User: Which surface of the target does this minibinder cover? The target is a DUF1349 domain-containing protein from Phycisphaera sp.

Target sequence: MNRTVILKHTLPDGSWHYDWLIQINQDDAMPLLTFRTGHRRPDELGNFQAERISDHRAFYLDYEGPISEGRGEVIRVAAGEVVSAAISRSAFAVVLAFDDRKLEFAGAPIGEGRWSVTVAKG

Starting binder: SSSEFFEFAKELIENIDDKNAIRLAAALLRLLKEHGSNSSEFKELKKLIKELAKRNGISRSEFKDLIKEVKQ

Predicted complex (target, then binder):
Amino acid sequence: MNRTVILKHTLPDGSWHYDWLIQINQDDAMPLLTFRTGHRRPDELGNFQAERISDHRAFYLDYEGPISEGRGEVIRVAAGEVVSAAISRSAFAVVLAFDDRKLEFAGAPIGEGRWSVTVAKG
Amino acid sequence: SSSEFFEFAKELIENIDDKNAIRLAAALLRLLKEHGSNSSEFKELKKLIKELAKRNGISRSEFKDLIKEVKQ
Repeated sequence: MNRTVILKHTLPDGSWHYDWLIQINQDDAMPLLTFRTGHRRPDELGNFQAERISDHRAFYLDYEGPISEGRGEVIRVAAGEVVSAAISRSAFAVVLAFDDRKLEFAGAPIGEGRWSVTVAKG
Repeated sequence: SSSEFFEFAKELIENIDDKNAIRLAAALLRLLKEHGSNSSEFKELKKLIKELAKRNGISRSEFKDLIKEVKQ
């Protein structure tokens, strides 16, 4: 079963943001679909915007701790499973399960690396 | 753009015969609605999702609930 995590990345200056990592390929050698969601938890209802960032290695599905060269640290604030996913250059749709909560997401680019995302109960 | 969402959702529906595809397509329909869809694209996608739901044994009431959620 493919996995998803929400990480809180805290920088040395105390600023922080969430990173949202979604496994879309069963091969752990393949990178994760990754969004930076600022101070917004993506597992809450309501629409939000996110920055599509470089895909993360699957290593980060299980990692918590310092990030290299003093770039802060990450902690995992949520973990779940990917129930279903469809992804293209122009949009994604995923159903994610966090414990007993299913959430339905769809997102598309709105320019400059930013994406608009909708969330609903599954 | 809304047309890109529509074409992606249409392709998904046409190539997948799966209950989870219904949920994914509904999510894209919701996104299309949020981004100023034209009513023709919304109606066509809704019809395609209804046909997929019927093929996969989704009840009429379950489909109506799904569409009601999309329209909220």

Expert: It covers a face of β-strands rich in alanine and serine. The binder's first helix lies mainly over target A86 to F92, while its second crosses target A93 toward E104 and T118. All structures and binding effects here are computed, and none has been tested by experiment.

User: What does the first round's binder mutation, L28→Y, do?

Expert: L28, in the second helix, rests on target A93. Tyrosine is predicted to be highly deleterious. No reliable bound pose emerges, perhaps because the ring is too bulky for the space.

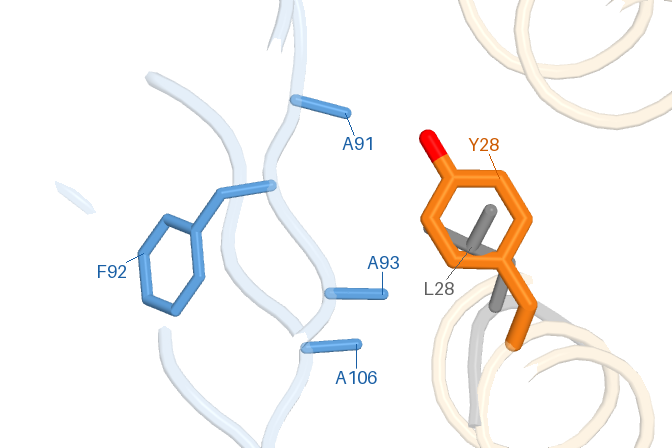
L28→Y near target A93 and A106, with the old side chain gray, the new one orange and target residues blue. Each close-up shows one of several predicted models, with close polar atoms joined by dashes; some don't hold up in repeat predictions, and the text doesn't count them.

User: What about R30→I?

Expert: R30, on the same helix, forms a salt bridge with target E104 and touches A120. Predicted binding is much weaker. The binder's placement becomes uncertain, plausibly because isoleucine cannot pair with the glutamate.

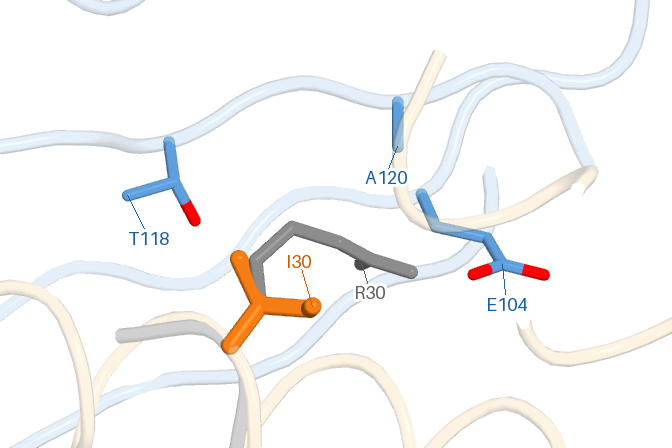
R30→I beside target E104, T118 and A120.

User: And R30→Y?

Expert: Replacing that arginine, the partner of target E104 and A120, with tyrosine is predicted to be very damaging. No dependable pose results, suggesting that a hydroxyl is no substitute for the charge.

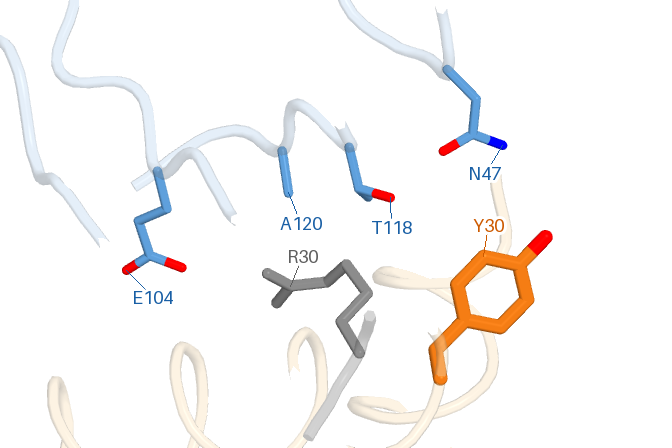
R30→Y with target N47, E104, T118 and A120.

User: How does L24→F fare?

Expert: L24, early in the second helix, sits against target S84, A85, A93 and V94. Phenylalanine is predicted to weaken binding sharply. The complex is poorly defined, and the rigid ring may not fit this patch.

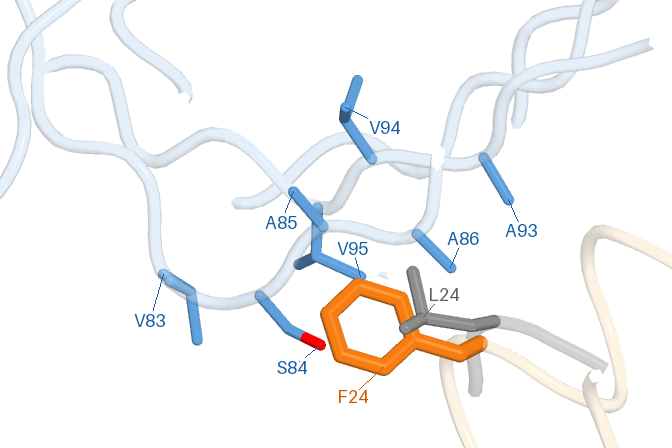
L24→F among target S84, A85, A93 and V94.

User: What happens with R30→L?

Expert: This removes the arginine that reaches target E104 and A120, and is predicted to be strongly deleterious. Again no pose is convincing. All three replacements are uncharged, which points to the lost salt bridge.

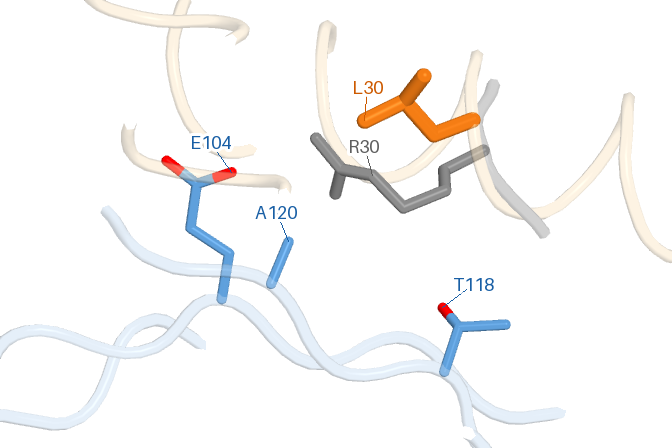
R30→L near target E104, T118 and A120.

User: And L12→I?

Expert: L12, in the first helix, touches target A86. Isoleucine is predicted to be beneficial and enters the working design, on which later mutations are made. It keeps that contact, while binder L31 gains one with target A108. The branched side chain may subtly reseat the helices, though the contacts give no clear explanation.

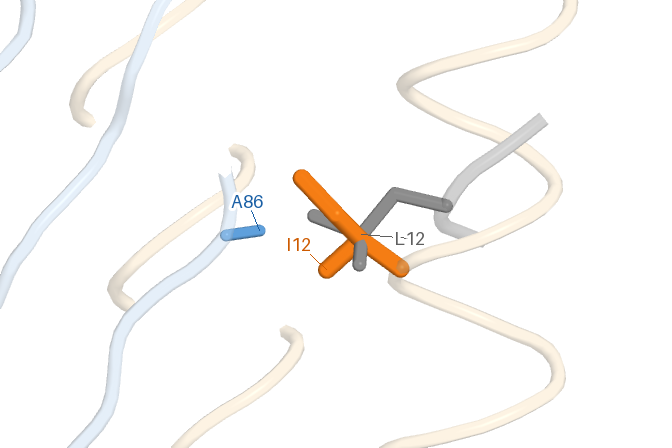
L12→I beside target A86.

User: What does E4→A do?

Expert: In the working design, E4 of the first helix forms a salt bridge with target R89. With alanine, predicted binding is far weaker. The binder has no trustworthy placement, possibly because that charge pair helps anchor the helix.

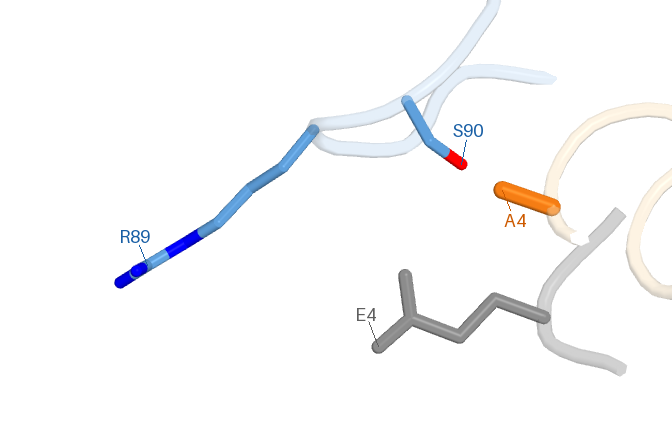
E4→A near target R89 and S90.

User: How about L24→V?

Expert: The leucine contacts target S84, A85, A93 and V94. Valine is predicted to be highly damaging. The pose is unresolved, and a shorter side chain may simply fail to reach the strands.

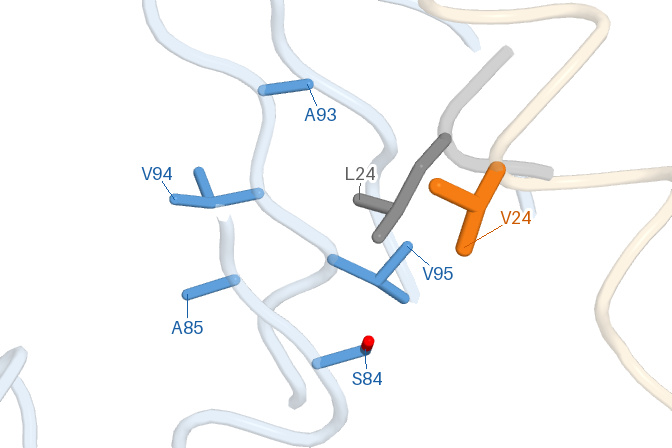
L24→V with target S84, A85, A93 and V94.

User: And L24→W?

Expert: Tryptophan, taking leucine's place over target S84, A85, A93 and V94, is predicted to weaken binding greatly. No reliable complex appears. Since larger and smaller residues both lose, shape probably matters beyond hydrophobicity.

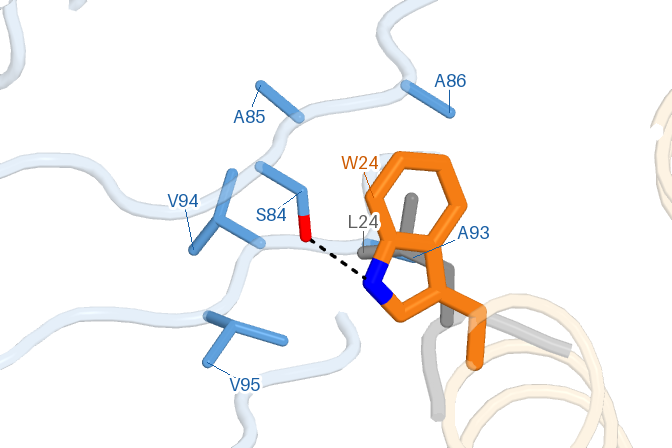
L24→W among target S84, A85, A93 and V94.

User: What comes of E34→D?

Expert: E34, in the second helix, hydrogen-bonds to target N47 and leans on T118. Aspartate is predicted to be very deleterious. The binding arrangement is uncertain, but the charge is unchanged, so the loss may reflect shorter reach or aspartate's poorer fit in helices.

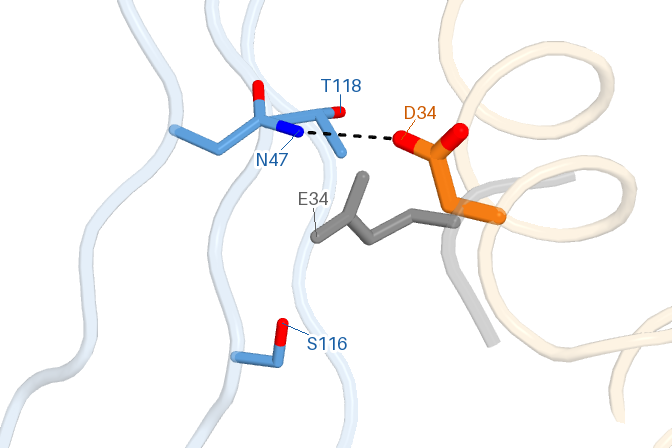
E34→D near target N47, S116 and T118.

User: What about L31→H?

Expert: L31, also in the second helix, lies on target A106, G107, A108 and T118. Predicted binding is stronger, so H31 joins I12 in the working design. Histidine gives up target A108 but keeps the rest, adding hydrogen bonds to T118 and the A106 backbone. Elsewhere, binder L24 gains target V95, binder A27 gains target E104, and binder N20 leaves target S84. The ring probably helps by satisfying polar groups that leucine can only cover.

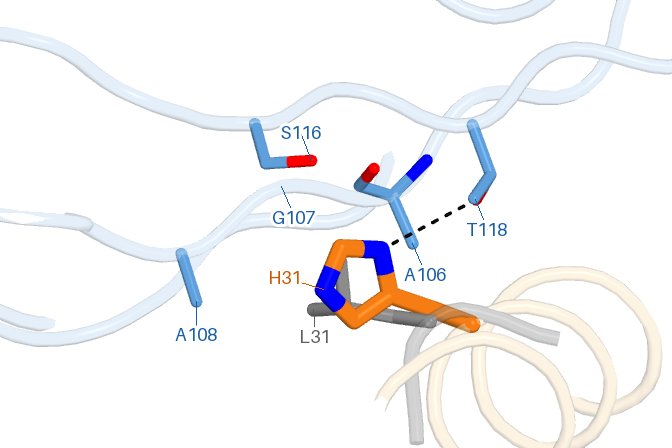
L31→H with target A106, G107, A108 and T118.

User: How does N20→T fare?

Expert: N20, in the loop between the first two helices, now touches target V83. Threonine is predicted to be severely damaging. No credible pose remains, perhaps because asparagine supports a particular loop shape.

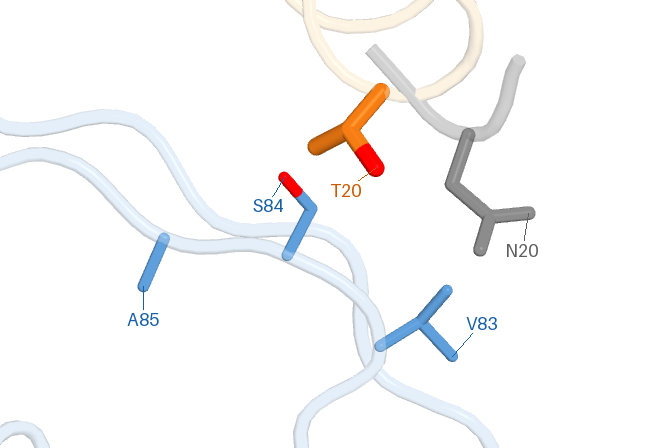
N20→T beside target V83, S84 and A85.

User: And A26→K?

Expert: A26, in the second helix, only grazes target E104. Lysine is predicted to be advantageous and is carried forward with I12 and H31. It forms a salt bridge with target E104, the likely source of the gain. Binder F5 also picks up target A106, and binder R23 meets target V95 while nearing the like-charged K102.

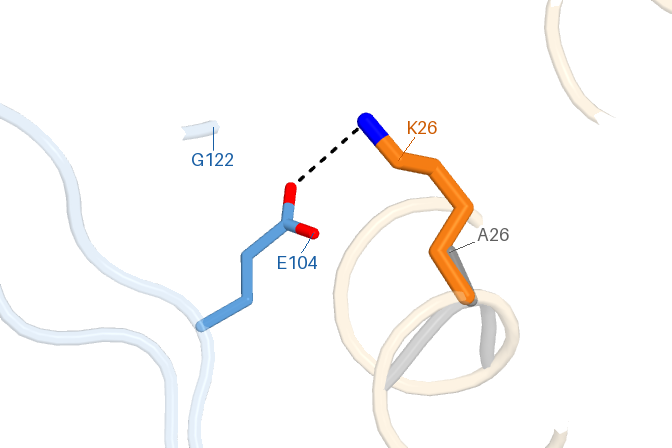
A26→K near target E104 and G122.

User: What does L24→D do?

Expert: L24 now nestles against target S84, A93, V94 and V95. Predicted binding is much weaker with aspartate. The model settles on no clear pose, and burying a charge on this largely nonpolar patch is probably costly.

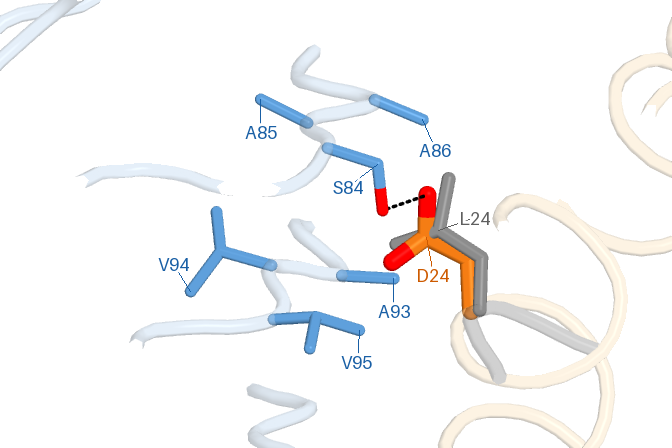
L24→D among target S84, A93, V94 and V95.

User: What about N20→T with K26 in place?

Expert: The asparagine still touches target V83, and the mutation is again predicted to be strongly deleterious. Threonine only brushes target S84. Binder R30 and H31 gain target T118 and S116 respectively, but binder F5 and R23 lose their packing on target A106 and K102. Binder D18 also loses its hydrogen bond to target S84, suggesting a disturbed loop.

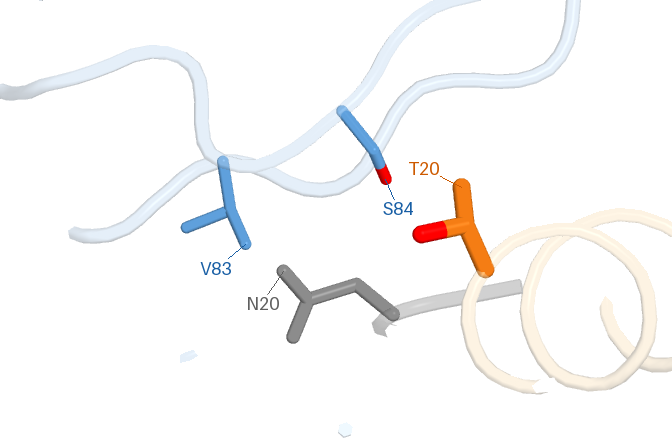
N20→T beside target V83 and S84.

User: And F5→W?

Expert: F5, in the first helix, rests on target A91 and A106. Tryptophan is predicted to weaken binding, though less severely than the other rejected mutations. It keeps target A91 and trades A106 for A108. Binder N20 moves from target V83 to S84, binder H31 gains target S116, and binder R23 loses packing against target K102 and E104. The larger ring may nudge the whole binder aside.

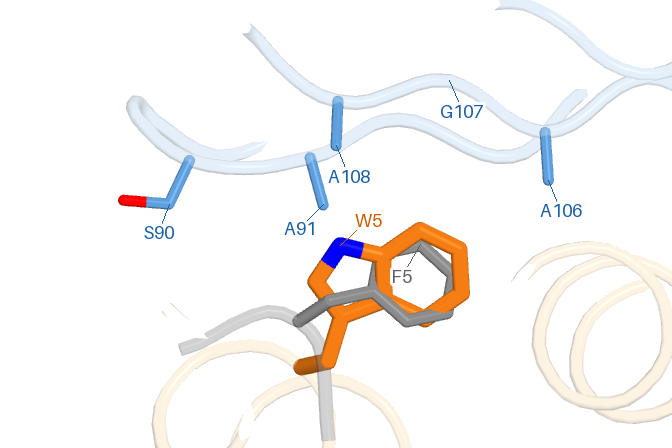
F5→W with target A91, A106 and A108.

User: What happens with N20→L?

Expert: Swapping the loop asparagine on target V83 for leucine is predicted to be very damaging. The binder cannot be placed reliably. As with threonine, the loop may miss asparagine's backbone preferences or its amide.

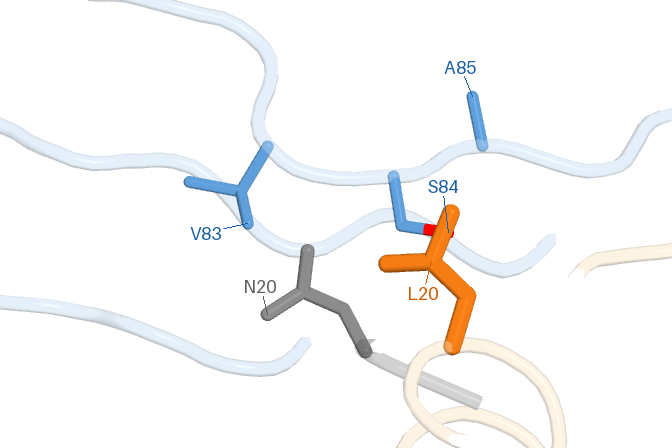
N20→L near target V83, S84 and A85.

User: How does L24→F fare in the current working design?

Expert: Leucine covers target S84, A93, V94 and V95, and predicted binding is again far weaker with phenylalanine. The ring keeps those contacts and adds target A85. Binder F8 gains target A93, and binder R23 shifts from target V95 to V83. Binder N20 leaves target V83 and replaces binder D18 in hydrogen-bonding to target S84. The ring apparently fits only by rearranging its neighbors, so broader contact need not mean a better fit.

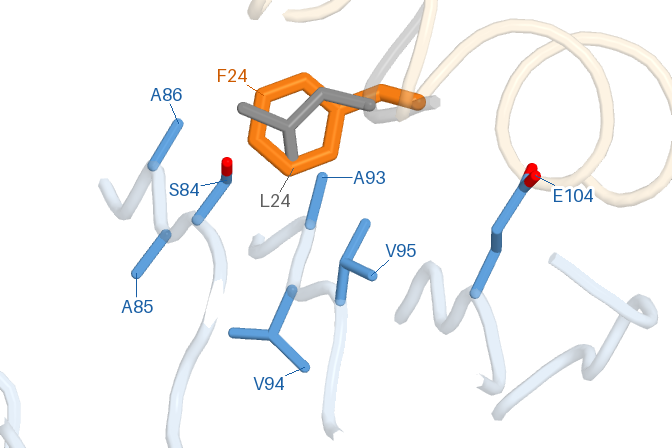
L24→F among target S84, A85, A93, V94 and V95.

User: And A27→S?

Expert: A27, in the second helix, sits against target E104. Serine is predicted to be highly deleterious. It keeps that contact and hydrogen-bonds to the backbone of target F105. Binder F5 slides from target A106 to A108, binder N20 moves from target V83 to S84, binder H31 gains target S116, and binder D18 loses its bond to target S84. The new bond may not repay these shifts and the cost of stripping water from a hydroxyl.

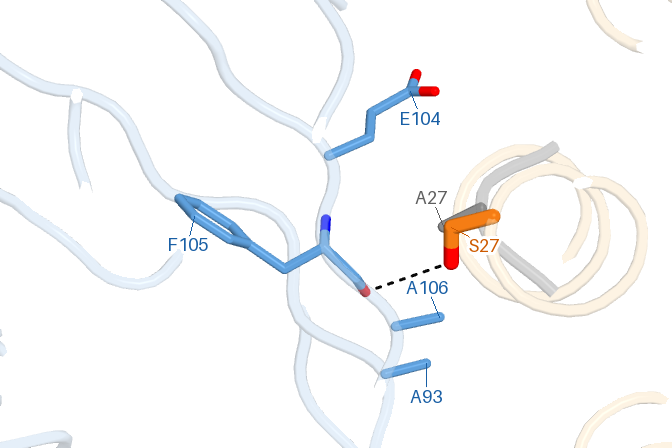
A27→S near target A93, E104, F105 and A106.

User: Which design is best overall, and what does this target want from a binder?

Expert: The best carries L12→I, A26→K and L31→H, and its predicted binding is much stronger than the starting binder's, with a confidently modeled interface.

Final binder: SSSEFFEFAKEIIENIDDKNAIRLAKALLRHLKEHGSNSSEFKELKKLIKELAKRNGISRSEFKDLIKEVKQ

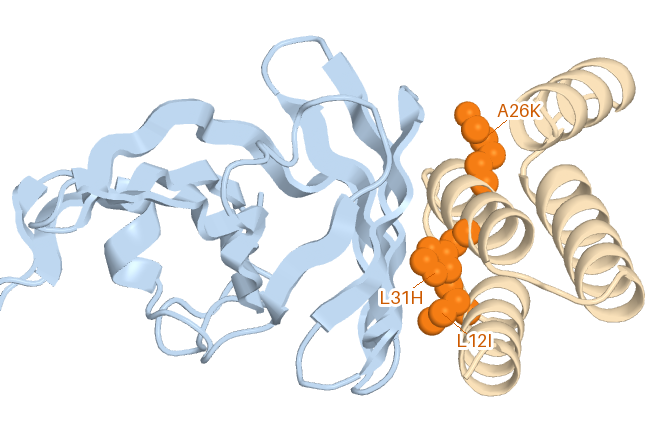
The final complex, with the target pale blue, the binder pale orange and the side chains of binder I12, K26 and H31 as orange spheres.

The predictions favor closely fitted nonpolar side chains over the target's small strand residues: binder F5 and F8 near target A91, binder I12 on target A86, and binder L24 and L28 on target A93. Beside these they favor specific polar partners. Binder R23, K26 and R30 surround target E104 with positive charge, binder H31 hydrogen-bonds to target T118 and the A106 backbone, and binder E34 reaches target N47. They also favor keeping binder E4 and the loop's N20.

In the binder, they argue against larger rings at positions 5 and 28, uncharged replacements for R30, a shorter acid at 34 and serine at 27. At position 24, they prefer leucine to every larger, smaller or charged residue tried.